# Mutating a minibinder against a Pseudomonas DUF3077 protein

The target was a DUF3077 domain-containing protein from Pseudomonas.

Target sequence: MIDITETNVLPFGHFGSDKQPIFSVNSGVALEDALTQLSHLLTCAHASASEMGDTRVVDPGLLGATVHCIEGAKALVDALLIRG

Starting binder sequence: MSSEEKKKILQIIANLIPNLIDIAKAIEESFEEAEEEDEEFEDFEEFVISIIKVIIKIIISIVTKLVNMLLA

Predicted complex (target, then binder):
């Protein structure tokens, strides 16, 4: 628990009242690789959020992409913090 | 950077991301409630959306800086 070197498995992608996640973070992803992907997801979320600002009408797809990228980012961090 | 410092930074990130998720979900719910019957979401909605988009981008930028500290 003190040493953070790799992910644990963590399901994510919950939808509404359903308890069934659709995605998961794989166990055993090295810390550096997980952080690299976390950075990529945050970059994607920033880009999609920024693109929403370029139109008067909010595109549901861009908003959904922003939400999903942030959810993926949360899952990666949580997967790193789960006791190993 | 020490393992303890890395863990503290990861915990700060873990504490910030739920706020991002709450904000993003609130935006999503607001658009579903407002419906898209009219393309006319007037000045108030545009104002609220603008503020929320800025807040999301700021928090993402902060979290990204923290992640980059861990990668350095």
């Amino acid at each position: 628990m003190i040493d953070i070197t790799e992910t644990n498995v963590l399901p994510f992608g919950h939808f509404g009242s359903d308890k069934q996640p659709i995605f998961s973070v794989n166990s055993g992803v090295a810390l550096e690789d997980a952080l690299t992907q976390l950075s990529h997801l945050l970059t994607c979320a920033h880009a999609s959020a920024s693109e929403m600002g370029d139109t008067r009408v909010v595109d549901p797809g861009l908003l959904g992409a922003t939400v999903h990228c942030i959810e993926g980012a949360k899952a990666l961090v949580d997967a790193l913090l789960i006791r190993g | 950077m020490s393992s303890e410092e890395k863990k503290k930074i990861l915990q700060i990130i873990a504490n910030l991301i739920p706020n991002l998720i709450d904000i993003a979900k609130a935006i999503e719910e607001s658009f579903e409630e407002a419906e898209e019957e009219d393309e006319e979401f007037e000045d108030f909605e545009e104002f609220v959306i603008s503020i929320i988009k800025v807040i999301i981008k700021i928090i993402i930028s902060i979290v990204t800086k923290l992640v980059n500290m861990l990668l350095a």

All structures and outcomes here were predicted by computation, and none was measured in an experiment.

## Step 1: K7Q

K7Q, in the binder's first helix, ranked about level with the starting design and was not kept. Lysine and glutamine both rested against the target's Ile4, suggesting that this contact did not need a positive charge.

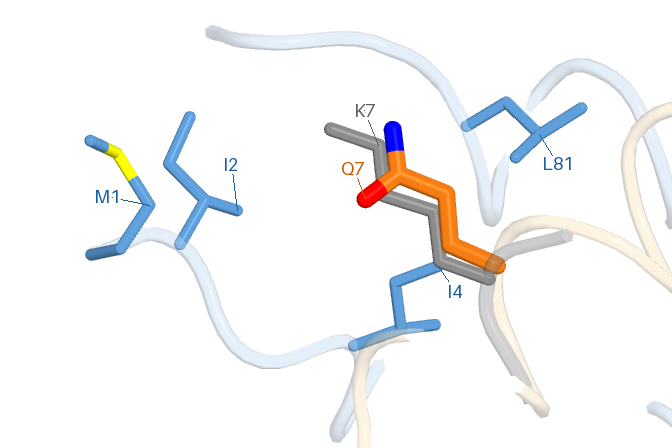
K7Q, with the old side chain gray, the new one orange, and target residues Met1, Ile2, Ile4 and Leu81 blue. Each close-up shows one of several predicted models, with close polar atoms joined by dashes; some don't hold up in repeat predictions, and the text doesn't count them.

## Step 2: L10F, K53W and L71V

Combining L10F in the first helix with K53W and L71V in the second made the design rank worse. Originally, binder Leu10 had touched target Ile4, and binder Leu71 target Leu35. Binder Lys53 had lain against target Met52 and Gly53, hydrogen bonding to the Met52 backbone. The variant could not be placed reliably on the target, and no single mutation could be blamed. All three were dropped.

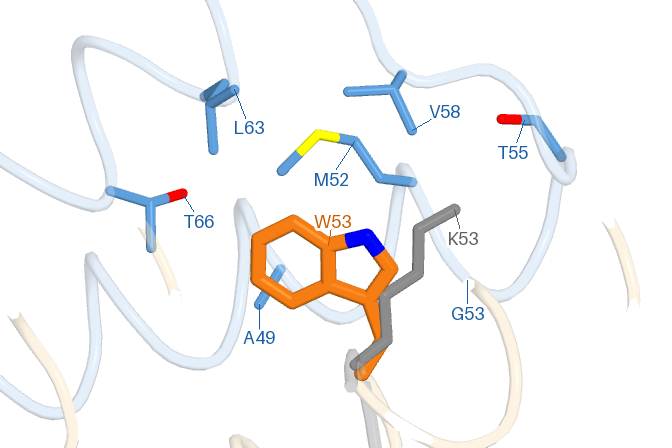
K53W with target residues including Ala49, Met52, Gly53 and Val58.

## Step 3: L10Y

With L10Y alone, the binder ranked far worse than the starting design, which stayed in place. Leucine had made a nonpolar contact with target Ile4, whereas the tyrosine variant had no dependable binding position. A bulky ring with a polar hydroxyl may have suited this site poorly.

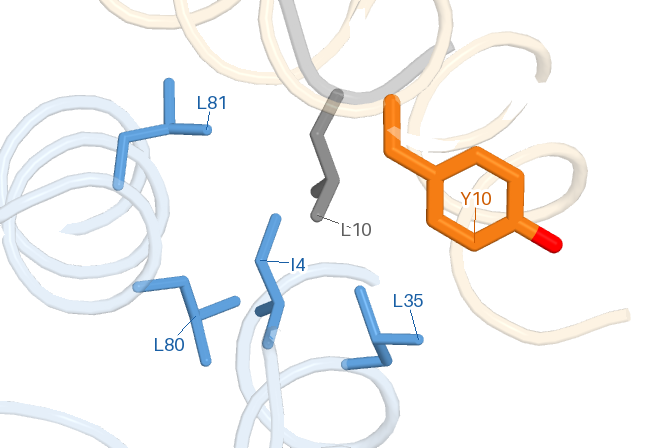
L10Y laid onto the earlier design's pose, with target Ile4, Leu35, Leu80 and Leu81.

## Step 4: L66F

The modelled interface improved greatly with L66F, in the second helix, and this variant became the best design so far. Leucine had made no consistent contact, but phenylalanine reached target Leu35, and the binder shifted. Its Ser3 now touched target Asp3, while its Lys6 formed a salt bridge with Asp3 and a hydrogen bond to the target's Ile4 backbone.

In exchange, binder Lys7 left target Ile4, binder Ile17 left target Val77, and binder Lys53 lost its hydrogen bond. The larger hydrophobic side chain probably helped both by closing a gap and by reseating the binder.

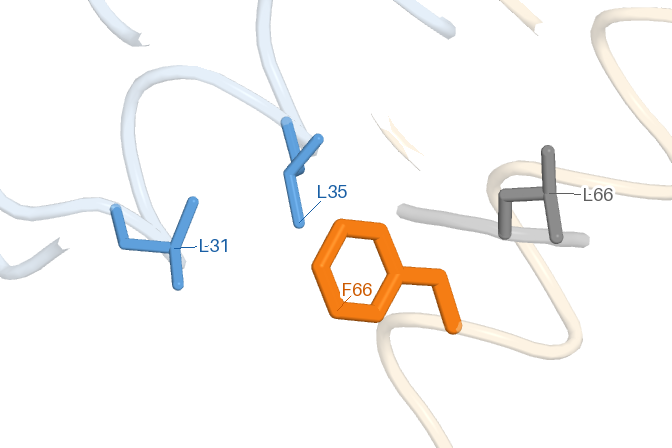
L66F with target Leu31 and Leu35, the old binder laid onto the new pose.

## Step 5: E46F

E46F, in the second helix, made little difference relative to the L66F design and was set aside. Glutamate's salt bridge with target Arg56 gave way to phenylalanine packing against the target loop at Arg56, Val57 and Val58. The two kinds of interaction may have been of similar value.

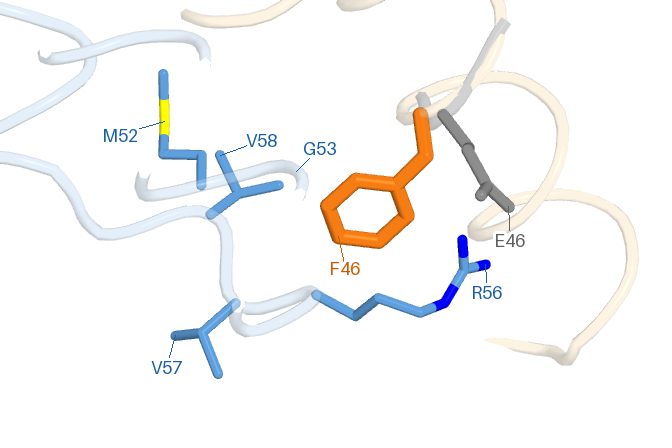
E46F with target residues including Arg56, Val57 and Val58.

## Step 6: D43E

The ranking held steady with D43E, so the binder kept its aspartate. Neither acidic side chain made a lasting target contact from this spot early in the second helix, and the extra length apparently offered nothing.

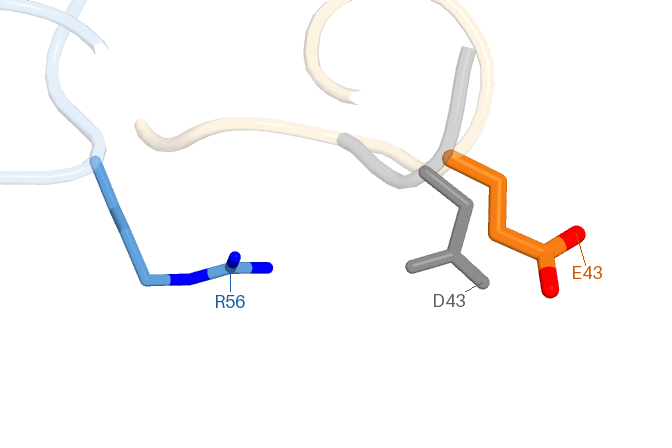
D43E with target Arg56.

## Step 7: K57Q

K57Q, midway along the second helix, ranked about the same as the best design so far and was not adopted. Glutamine preserved lysine's packing against target His46 and added a hydrogen bond to it. Such bonds often gain little because they replace bonds to water, which may have happened here.

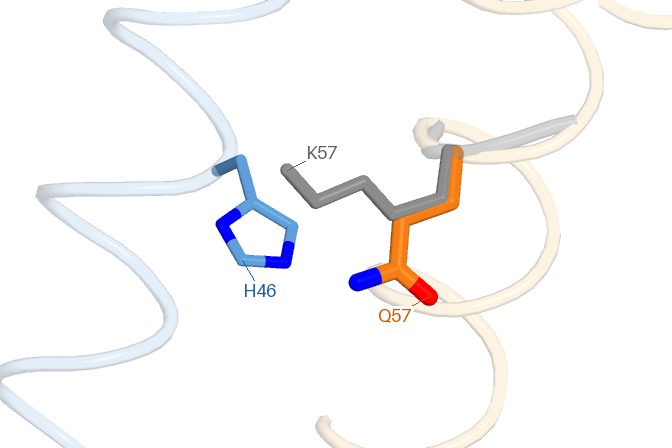
K57Q with target His46.

## Step 8: E46D

Shortening the side chain through E46D left the ranking essentially unchanged, and glutamate stayed. Both acids formed a salt bridge with target Arg56, whose flexible side chain could presumably accommodate either length.

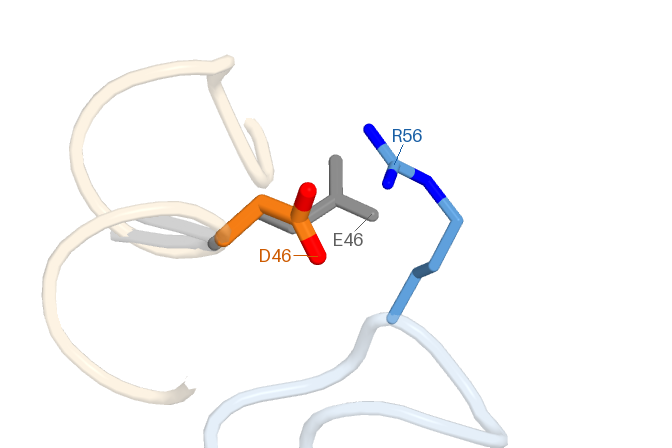
E46D with target Arg56.

## Step 9: L71E

L71E, near the binder's C terminus, brought no clear gain or loss and was not retained. Leucine had only grazed target Glu32. Glutamate lay against it, bringing negative charges together, and binder Val67 also gained contact with Glu32. Water around the helix end may have softened the repulsion.

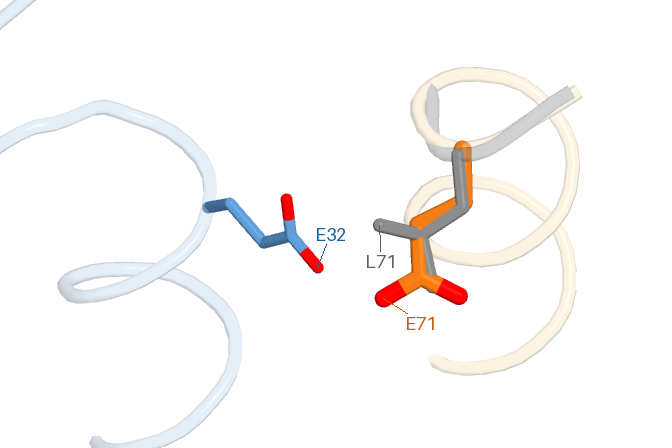
L71E with target Glu32.

## Step 10: I13A

The modelled interface deteriorated sharply with I13A, in the first helix, and the mutation was rejected. Isoleucine had packed against target Val77, while the alanine variant yielded no trustworthy bound arrangement. Trimming the side chain probably removed hydrophobic bulk that supported the interface or the binder's own fold.

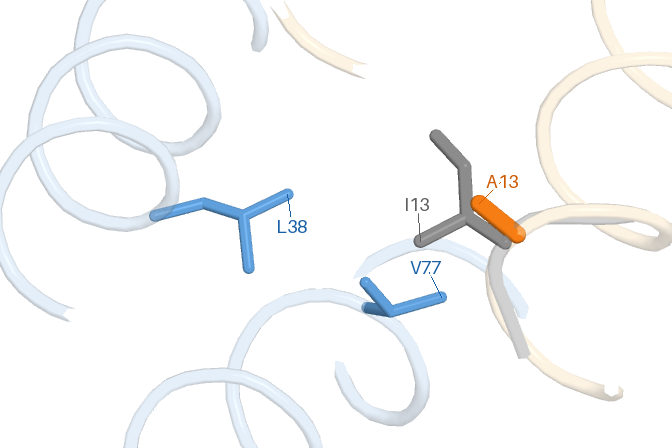
I13A with target Leu38 and Val77.

## Step 11: P18D

P18D, in the first helix, ranked better and joined L66F in the best design so far. Proline had scarcely reached target Lys74, whereas aspartate packed against it and formed a salt bridge. Binder Leu10 and Ala14 gained contact with target Val77, and target Leu38 met binder Ile17 while losing binder Val63.

Charge pairing was a plausible cause. Removing a proline, which interrupts a helix's backbone hydrogen bonds, may also have helped, and this step could not separate the two effects.

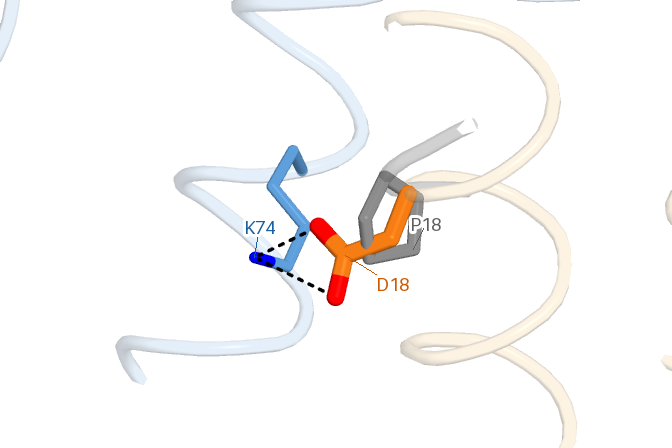
P18D with target Lys74.

## Step 12: K6Y

The design ranked worse with K6Y, near the binder's N terminus, so lysine remained. It had provided a salt bridge to target Asp3, a hydrogen bond to the target's Ile4 backbone, and packing against target Ile4 and Leu31. Tyrosine kept only the Leu31 contact, and binder Ser3 lost its hold on Asp3. New contacts from binder Lys7 to target Ile4 and binder Leu71 to target Glu32 apparently failed to offset the lost polar interactions.

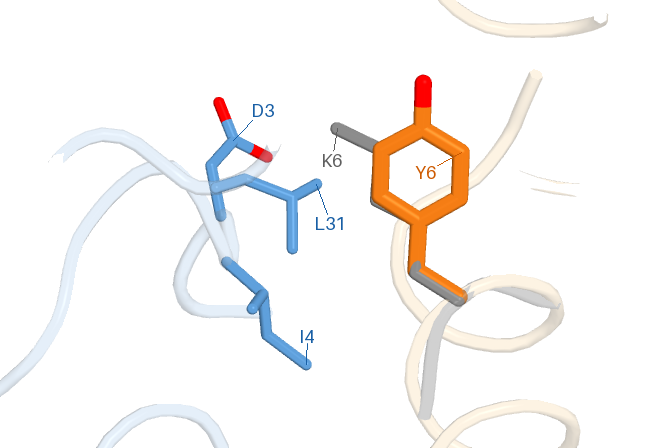
K6Y with target Asp3, Ile4 and Leu31.

## Step 13: L71R

L71R roughly matched the best design so far and was not carried forward. Leucine had no persistent target contact at this stage. Arginine touched target Glu32, as did binder Val67, but no salt bridge appeared. Since neither charge at position 71 had moved the ranking, the site seemed to contribute little.

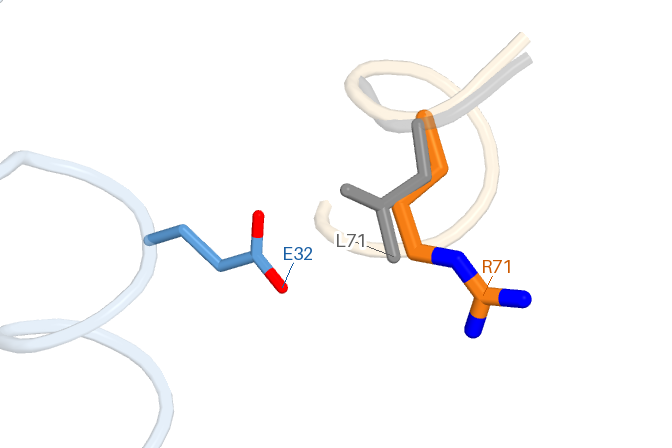
L71R with target Glu32.

## Step 14: S3P, E46F and K53A

Together, S3P, E46F and K53A improved the modelled interface, and all three were kept. At the start of the first helix, Pro3 retained serine's contacts with target Met1 and Asp3 but lost its hydrogen bond to the target's Ile2 backbone. Binder Phe46 gave up the salt bridge to target Arg56 and lay against Arg56 and Val58. Binder Lys53 had packed against target His46, Ala49 and Ser50, whereas alanine merely brushed His46 and Ser50.

Elsewhere, binder Lys7 replaced Lys6 against target Ile4, and binder Phe31 reached target Leu63. Proline is often tolerated at a helix's start and alanine favors helices, but no individual mutation could be credited. E46F alone had been neutral in an earlier design.

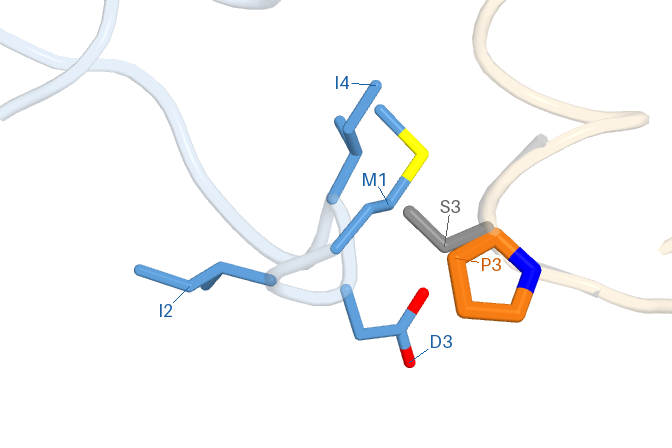
S3P with target Met1, Ile2, Asp3 and Ile4.

## Step 15: F46M

F46M ranked worse than the newly improved design and was discarded. Methionine touched target Arg56 and Val58 just as phenylalanine had, and binder Ile49 gained contact with target Met52, so the contacts did not explain the decline. A flat, rigid ring may have fitted this loop better than a flexible chain.

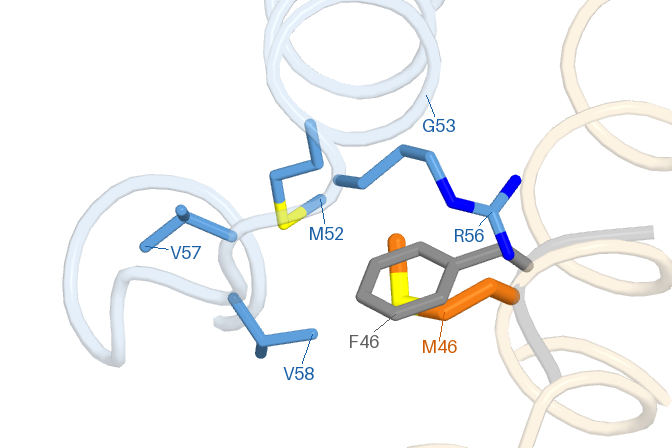
F46M with target residues including Met52, Arg56 and Val58.

## Step 16: L70N

Little changed in the ranking with L70N, late in the second helix, and leucine was retained. It had rested against target Leu31 and Glu32, while asparagine only skimmed Leu31. Binder Lys6 recovered its packing and backbone hydrogen bond with target Ile4, and target Leu35 exchanged binder Val63 for binder Leu10. These adjustments may have balanced the loss.

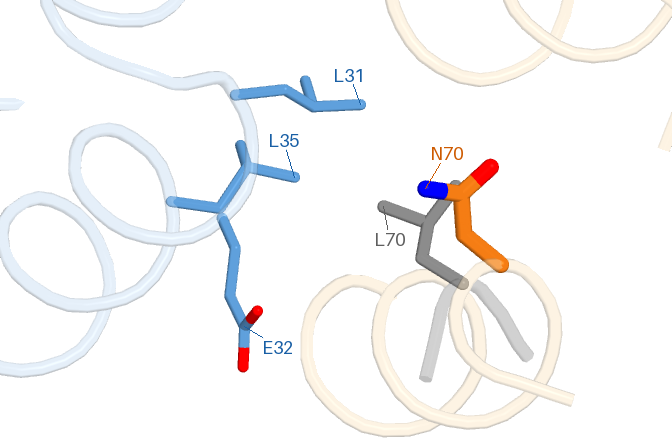
L70N with target Leu31, Glu32 and Leu35.

## Step 17: I49R

With I49R, in the second helix, the modelled interface deteriorated, and the mutation was dropped. Isoleucine had packed against target Ala49. Arginine instead hydrogen bonded to the target backbone at Met52, Thr55 and Arg56 and touched Met52 and Val58. Binder Lys6 also regained its interactions with target Ile4, and binder Phe46 met target Asp54.

However, binder Phe41 and Phe46 both lost target Val58, and binder Ile56 lost target Leu42. The new hydrogen bonds probably did not repay the disrupted hydrophobic packing and the cost of drawing a charge out of water.

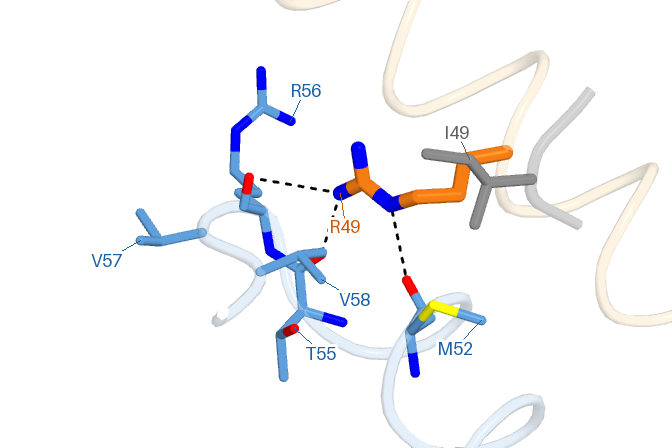
I49R with target Met52, Thr55, Arg56, Val57 and Val58, the old binder laid onto the new pose.

## The final design: S3P, P18D, E46F, K53A and L66F

The design from step 14 was the best overall. It ranked far better than the start, and its interface was predicted with confidence.

Final binder sequence: MSPEEKKKILQIIANLIDNLIDIAKAIEESFEEAEEEDEEFEDFEFFVISIIAVIIKIIISIVTKFVNMLLA

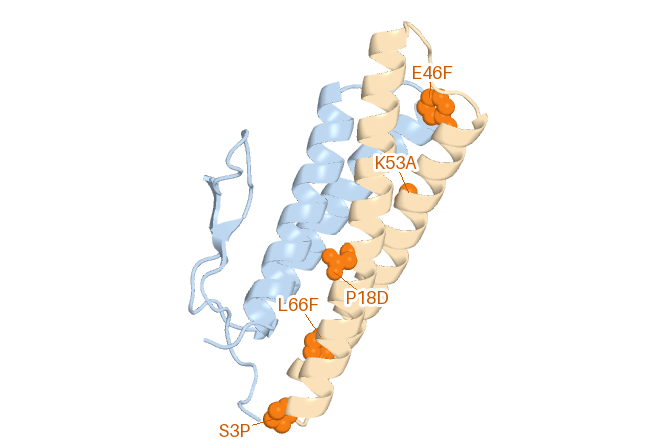
The final complex, with the target pale blue, the binder pale orange, and side chains that differ from the start as orange spheres.

## What this target wants from a binder

The predictions favored hydrophobic packing along the target's helices. The clearest gain came from phenylalanine at binder position 66, against target Leu35. Binder Leu10 and Ile13, both beside target Val77, appeared to need their aliphatic size and shape. Binder Ile17, Leu20, Ile21, Ile56, Ile59, Ile60, Val63 and Val67 extended this nonpolar face, although none was mutated.

The models also favored complementary charges, with binder Asp18 facing target Lys74 and binder Lys6 facing target Asp3. Around the target's Ala49 and its Arg56 to Val58 loop, they preferred isoleucine to arginine at binder position 49 and phenylalanine to methionine at 46. Phe46 improved on glutamate only in company with Pro3 and Ala53. The single mutations tried at binder positions 7, 43, 57, 70 and 71 mattered little.

For predicted binding, the changes to avoid were tyrosine at 6 or 10, alanine at 13, methionine at 46, arginine at 49, and the combination of L10F, K53W and L71V. Extra hydrogen bonds did not ensure a better ranking, particularly when hydrophobic packing was lost along the way.